Engineer: The target is a bacterial CBS domain-containing protein: MLRSVDLKDYMLTKPVVISANAHLFEAIDLIVKNRVSGLCVVDEKGHLQGILSELDCMRGILNATYHQDSAGEVAKYMVTEHINCARPGDDIVNIAQDMLSKGQRRRPVIDENGKLVGQITCRRILAAVKSFNATAVPA

The starting design is a 64-residue minibinder: GEAEFFDYAFEVGVMLLVAYRRGISHPEFFAIMARLSPKFRRHYDRLFEALMGESDELDRDDDQ

Folding the sequences together gives this model.
Amino acid sequence: MLRSVDLKDYMLTKPVVISANAHLFEAIDLIVKNRVSGLCVVDEKGHLQGILSELDCMRGILNATYHQDSAGEVAKYMVTEHINCARPGDDIVNIAQDMLSKGQRRRPVIDENGKLVGQITCRRILAAVKSFNATAVPA
Amino acid sequence: GEAEFFDYAFEVGVMLLVAYRRGISHPEFFAIMARLSPKFRRHYDRLFEALMGESDELDRDDDQ
């Protein structure tokens, strides 16, 4: 019998988040502490406002160095346009194929109101692959 | 290097999901691909350990 294909059963349910108003070095600290390569940016109600990658943070550091200035806030460097998102009920096989075709390594999972409820990553998809190994499931 | 293997392993992983949905087990898929793909054969042991075995080589969250 096939296992569930619902994305919610495999996604990270506590994605690492940050406020748009947080200082950029706070984002860097979270990335290092949590061993992730990006963060979801949310408002005080938990609605997704953007994404901030490790590379976005590096760009912000280089910018601050050039201007001999503080790095500023997450909002200045976060990505807000063309964010490919998923829903908890999406089919993980379809999502995996789409992520492969677009070269996307992670995708925020939002509910019908835009609230961040999780994150799907290449590593979580590979974990699902391992769980589909037929030798893993008596009861 | 490691990034190239991760990308290939993810590609193989997606193929495994599609195959599994169609009733092809992971070991069966590996046997088929080993006969058809020289690239897969070159990476067979590493892919097996990473996708079916005990290796944690792919455990790092990667969102380049």

Where do they meet?

Analyst: The binder's first helix lies along a largely hydrophobic patch that includes target Val93, Leu100, Leu126, Val129 and Phe132. Its acidic tail runs past target Arg106, Arg123 and Lys130. All structures and outcomes here are computed, not measured.

Engineer: The first trial changes binder Leu51 to Phe and Asp59 to Glu. What happens?

Analyst: Predicted binding is stronger, and this becomes the running best. In the third helix, Leu51 only grazes the target, whereas Phe51 rests against target Leu126 and Val129, plausibly because the ring reaches farther. In the tail, position 59 trades a backbone hydrogen bond with target Arg123 for contact with Ala127. Either mutation could be responsible.

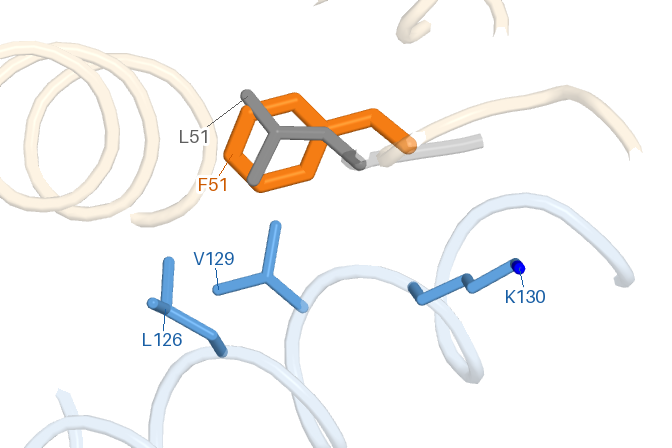
Leu51 to Phe, with the old side chain gray, the new one orange, and target Leu126, Val129 and Lys130 blue. The close-ups each come from a single predicted structure, whose polar contacts are dashed; the text goes by what most predictions agree on, which may be fewer bonds.

Engineer: What about Ala9 to Leu, Arg21 to Gln, Arg22 to Gln and Ala50 to Leu?

Analyst: They strengthen predicted binding, and all four carry forward. In the first helix, Leu9 settles against target Leu126, which alanine hardly reaches. Position 21 gives up a salt bridge with target Asp91 to lie against Leu2 and hydrogen-bond to its backbone. Positions 22 and 50 make little or no contact, so 9 and 21 are likelier contributors.

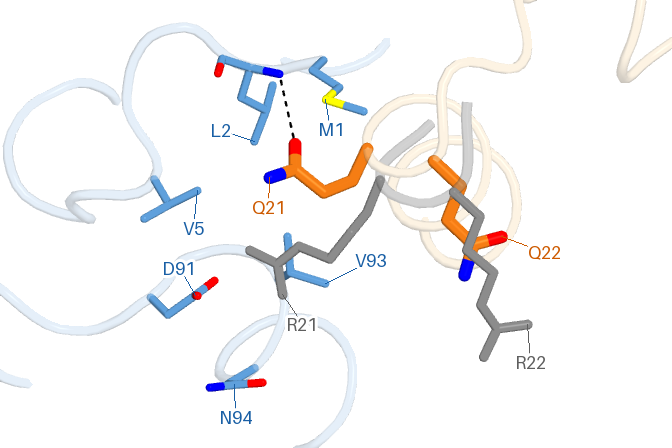
Arg21 to Gln and Arg22 to Gln, with target Leu2, Asp91 and Val93.

Engineer: And Leu9 to Arg, Phe10 to Pro and Asp62 to Glu?

Analyst: Predicted binding is far weaker, with no reliable placement of the binder. Phe10 normally nestles among target Met99, Leu100, Cys122, Ile125 and Leu126. Proline probably vacates that pocket and distorts the helix, while Arg9 would bring charge beside target Leu126.

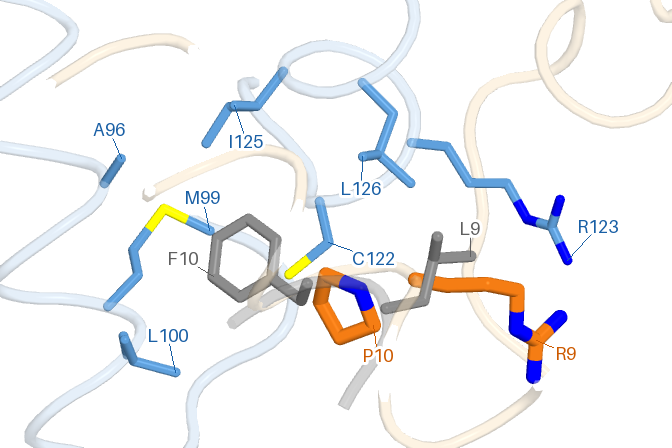
Phe10 to Pro and Leu9 to Arg, with target Leu100, Cys122, Ile125 and Leu126.

Engineer: How do Phe51 to Asp and Ser55 to Gln fare?

Analyst: Much weaker binding is predicted, and the complex is too uncertain to read. Aspartate is likely a poor substitute for a ring against target Leu126 and Val129. Ser55 bonds to target Lys130 through its backbone, so that side chain's role is less clear.

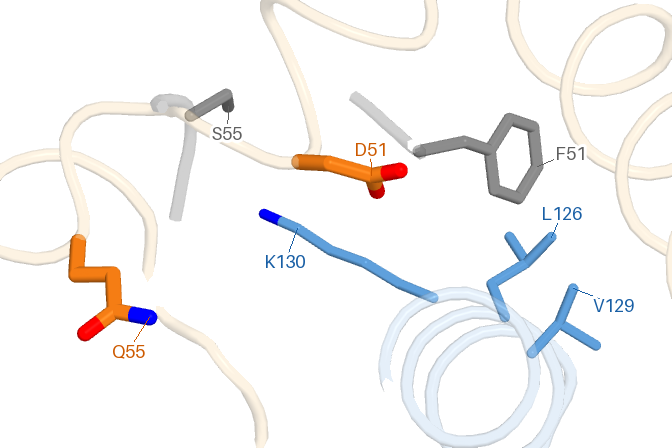
Phe51 to Asp and Ser55 to Gln, laid onto the earlier design's pose, with target Leu126, Val129 and Lys130.

Engineer: What comes of Phe10 to Val with Gly13 to Trp?

Analyst: Predicted binding weakens sharply, leaving no dependable arrangement. Valine may underfill the pocket around Phe10. Gly13 lies close to target Leu126 and Val129, where tryptophan may not fit.

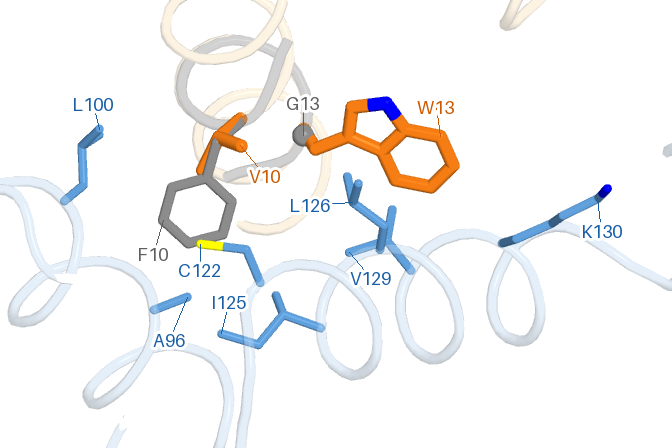
Phe10 to Val and Gly13 to Trp, with target Leu100, Ile125, Leu126 and Val129.

Engineer: Next are Phe6 to Glu, His26 to Phe and Glu59 to Ala.

Analyst: These make predicted binding far weaker. Glu6 forms a salt bridge with target Arg123 but gives up the ring's packing against Arg105, Cys122 and Leu126. In the second helix, Phe26 touches target Val129 but cannot keep histidine's hydrogen bond to its backbone. Ala59 drops the running best's salt bridge to target Lys130. The new charge pair apparently cannot repay these losses.

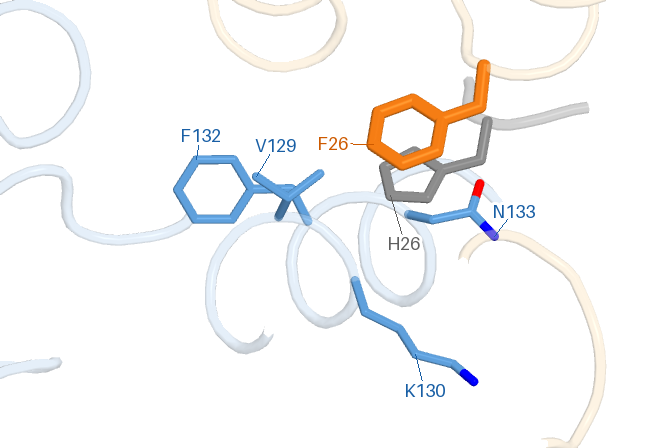
His26 to Phe, with target Val129, Phe132 and Asn133.

Engineer: What about Leu50 to Phe, Phe51 to Gln and Asp62 to Tyr?

Analyst: The prediction is much weaker binding. Gln51 makes a backbone hydrogen bond with target Asn133 but leaves Leu126 and Val129. Phe50 now reaches target Leu126, seemingly without compensating, and Tyr62 finds no lasting partner. Binder Gln21 also loses target Leu2.

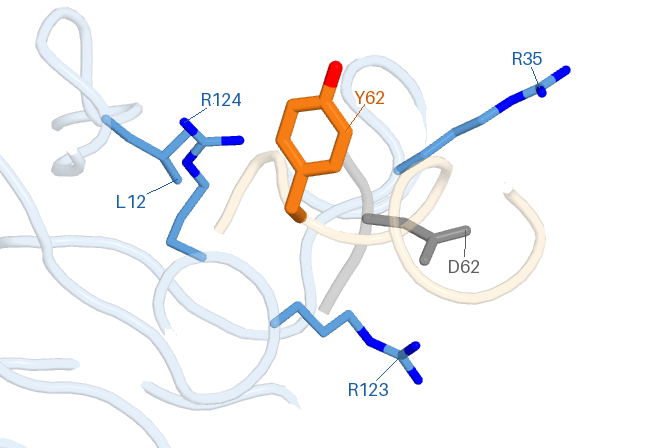
Asp62 to Tyr, with target Arg35, Arg123 and Arg124.

Engineer: And Val14 to Leu, Tyr20 to Phe, Gln21 to Ile and Asp63 to Leu?

Analyst: Predicted binding is far weaker. Leu14 loses target Leu100, Phe20 keeps target Phe132 but loses Met1 and Leu2, and Ile21 lacks the hydrogen bond to target Leu2. Leu63 forfeits aspartate's hydrogen bonds with target Arg35 and Ser37 and its salt bridge with Arg106. Greasier side chains seem ill suited where the partners are polar.

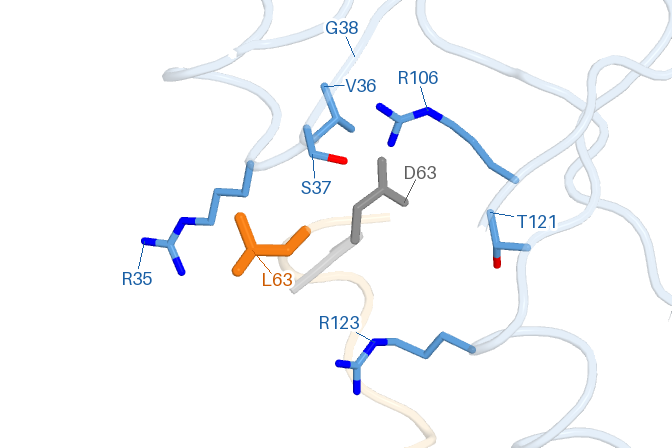
Asp63 to Leu, with target Arg35, Ser37 and Arg106.

Engineer: What follows from Phe51 to Leu, Glu57 to Lys and Glu59 to His?

Analyst: A large weakening of predicted binding. Leu51 exchanges the ring's packing for a backbone hydrogen bond with target Asn133. Lys57 loses a backbone bond to target Arg123, and His59 loses the salt bridge to target Lys130. A less acidic tail may suit this basic surface poorly.

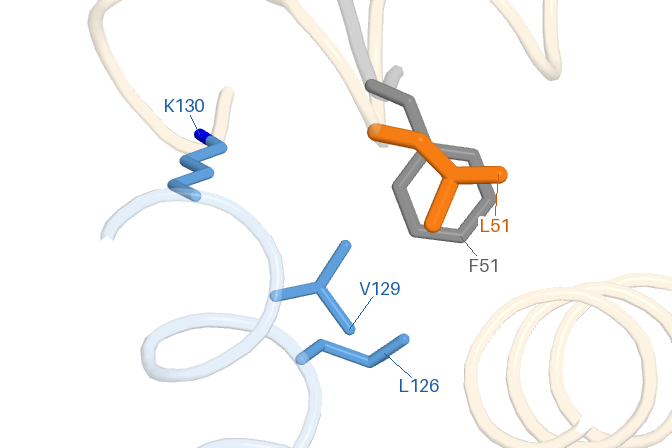
Phe51 to Leu, with target Leu126, Val129 and Lys130.

Engineer: How about Leu50 to Lys, Phe51 to Trp, Ser55 to Asn and Glu59 to Leu?

Analyst: Binding is predicted to be much weaker, with no trustworthy model of the complex. Tryptophan may be too bulky beside target Leu126 and Val129. Adding lysine and removing glutamate near target Lys130 could also hurt.

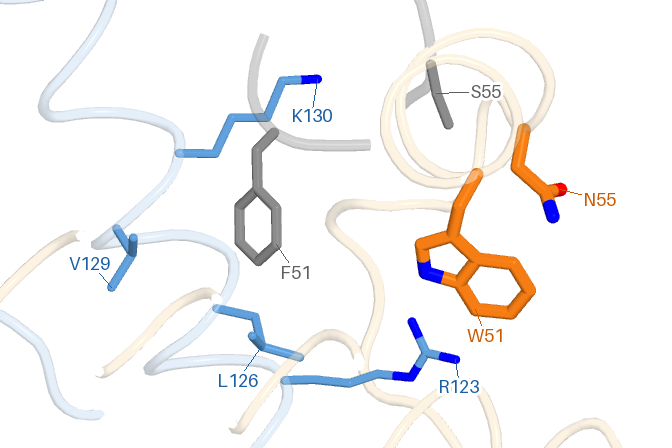
Phe51 to Trp and Ser55 to Asn, laid onto the earlier design's pose, with target Leu126, Val129 and Lys130.

Engineer: Then Gln21 to Arg, Phe51 to Leu and Glu59 to Ala?

Analyst: Predicted binding is weaker. Arg21 recovers its salt bridge with target Asp91 in place of the contact with Leu2. Leu51 again only brushes target Leu126 and Lys130, and Ala59 comes away from the surface. This fits a preference for phenylalanine at 51 without isolating it.

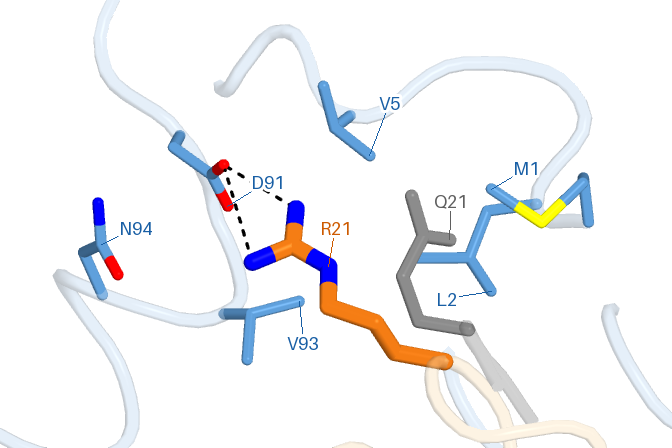
Gln21 to Arg, with target Leu2, Asp91 and Val93.

Engineer: What do Leu58 to Phe and Glu59 to Ala do?

Analyst: Predicted binding is essentially unchanged, so the second trial's design remains the running best. Phe58 keeps leucine's contacts with target Leu126 and Lys130 and adds Ala127, while Ala59 loses its salt bridge. Either that bridge matters little or gains offset it, including a new one between binder Glu57 and target Arg123.

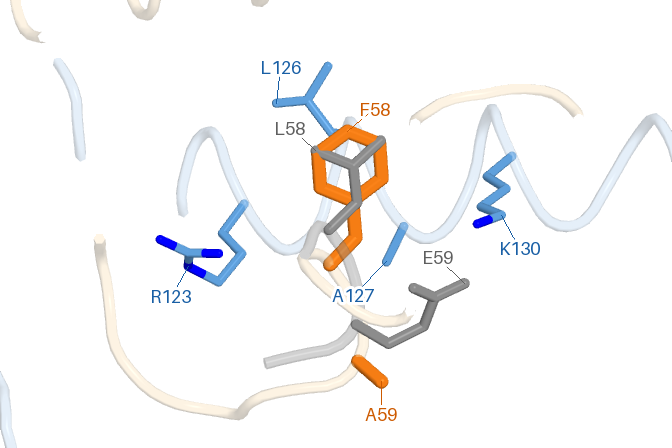
Leu58 to Phe and Glu59 to Ala, with target Arg123, Leu126, Ala127 and Lys130.

Engineer: And His26 to Gln with Leu58 to Gln?

Analyst: Far weaker binding is predicted, and the binder's position is uncertain. Glutamine may not reproduce histidine's hydrogen bond to the backbone of target Val129, and at 58 it would put a polar group against target Leu126.

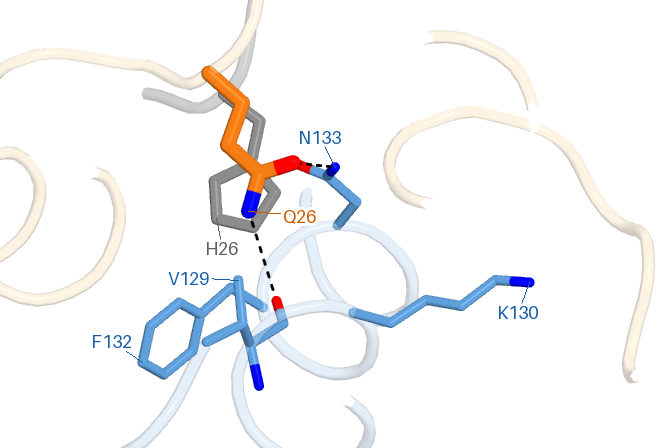
His26 to Gln, with target Val129, Phe132 and Asn133.

Engineer: What about Tyr20 to Asn and Phe51 to Gln?

Analyst: Predicted binding becomes much weaker, without a credible bound structure. Both mutations replace rings with smaller amides, probably uncovering target Met1, Leu2 and Phe132 at one site and Leu126 and Val129 at the other.

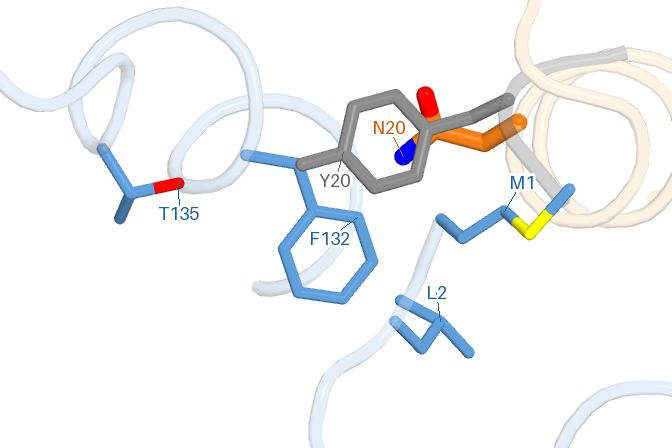
Tyr20 to Asn, laid onto the earlier design's pose, with target Met1, Leu2 and Phe132.

Engineer: Next come Val14 to Ile, Pro27 to Gln, Asp62 to Glu and Asp63 to Ser.

Analyst: Together they greatly weaken predicted binding. Ile14 keeps valine's partners, position 27 has little contact to lose, and Glu62 now leans on target Arg123. Ser63, however, loses the bonds to target Arg35, Ser37 and Arg106. That is a plausible cause, although binder Tyr20 and Gln21 also lose hydrogen bonds to the target's N-terminus.

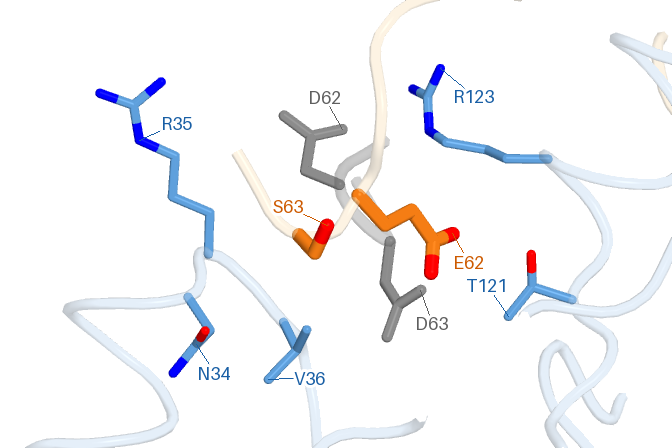
Asp63 to Ser and Asp62 to Glu, with the old binder laid onto the new pose beside target Asn34, Arg35, Val36 and Arg123.

Engineer: How do Gly1 to Ser, Glu11 to Tyr and Gln21 to Tyr fare?

Analyst: Predicted binding is stronger, giving a new running best. Where Gln21 engages target Leu2, Tyr21 lies against target Leu2, Val5, Val93 and Phe132 and hydrogen-bonds to the backbone of Arg3 and Ser4. A ring tipped with a hydroxyl seems well matched to this mixed site. Tyr11 touches target Leu100 as glutamate does, and Ser1 stays clear of the interface. Tyr21 is the likeliest contributor, though it is not tested alone.

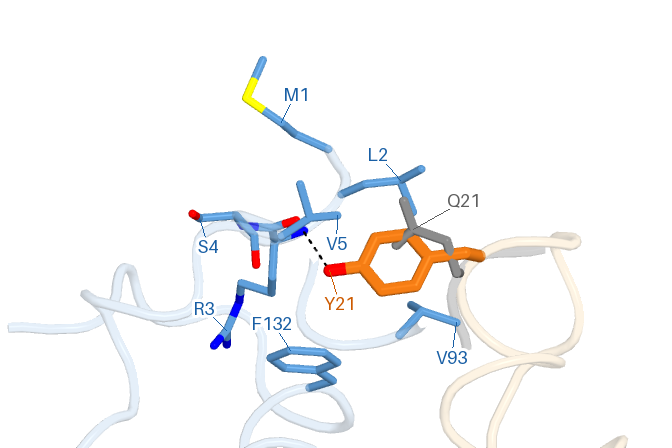
Gln21 to Tyr, with target Leu2, Arg3, Ser4, Val5, Val93 and Phe132.

Engineer: And Phe6 to Arg, Pro27 to Val, Leu58 to Ile and Glu59 to Gln?

Analyst: Predicted binding comes out weaker, so none is kept. Arg6 loses most of the ring's contacts and sits near target Arg105, where like charges probably repel. Ile58 keeps target Leu126 but swaps Lys130 for Ala127. Gln59 loses the salt bridge to target Lys130, and Val27 has no stable partner.

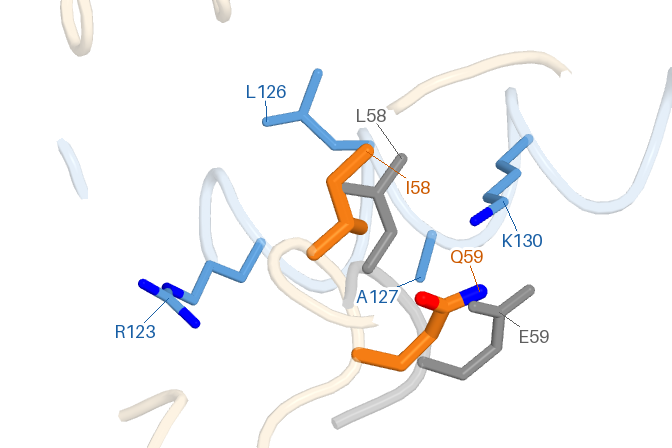
Leu58 to Ile and Glu59 to Gln, with target Leu126, Ala127 and Lys130.

Engineer: Which design is best overall?

Analyst: The one from the sixteenth trial, which carries Ser1, Leu9, Tyr11, Tyr21, Gln22, Leu50, Phe51 and Glu59. Its predicted binding is far stronger than the starting design's, and its interface is confidently modelled. Its sequence is: SEAEFFDYLFYVGVMLLVAYYQGISHPEFFAIMARLSPKFRRHYDRLFELFMGESDELERDDDQ

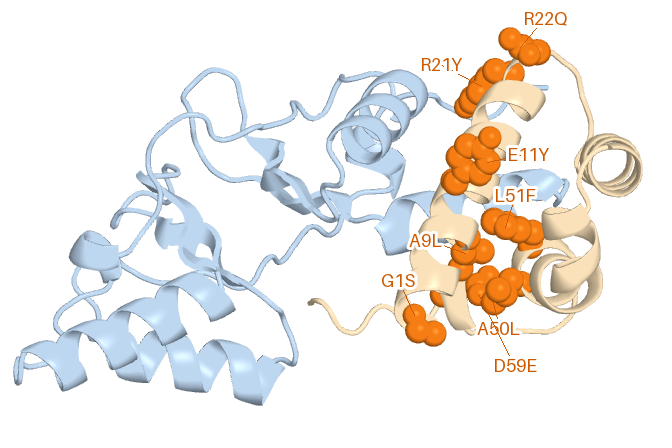
The whole final complex, with the target pale blue, the binder pale orange and side chains that differ from the start as orange spheres.

Engineer: So what does this target want from a binder?

Analyst: The predictions favor hydrophobic cover over its helices, with binder Phe6, Leu9, Phe10, Phe51 and a leucine or phenylalanine at 58 surrounding target Leu126, and binder Val14 and Leu17 extending toward target Ala96 and Val93. They favor tyrosines at 20 and 21, which combine packing with hydrogen bonds to the target's N-terminal backbone. At the edges they favor polar partners: binder His26 for the backbone of target Val129, and binder Asp7 and Asp63 for target Arg105 and Arg106.

Because the mutations come in groups, each preference is an inference. Still, the predictions argue against charge at 6 or 9, proline or a small side chain at 10, bulk at 13, losing the acid at 63, and replacing Phe51 with something polar, smaller or larger.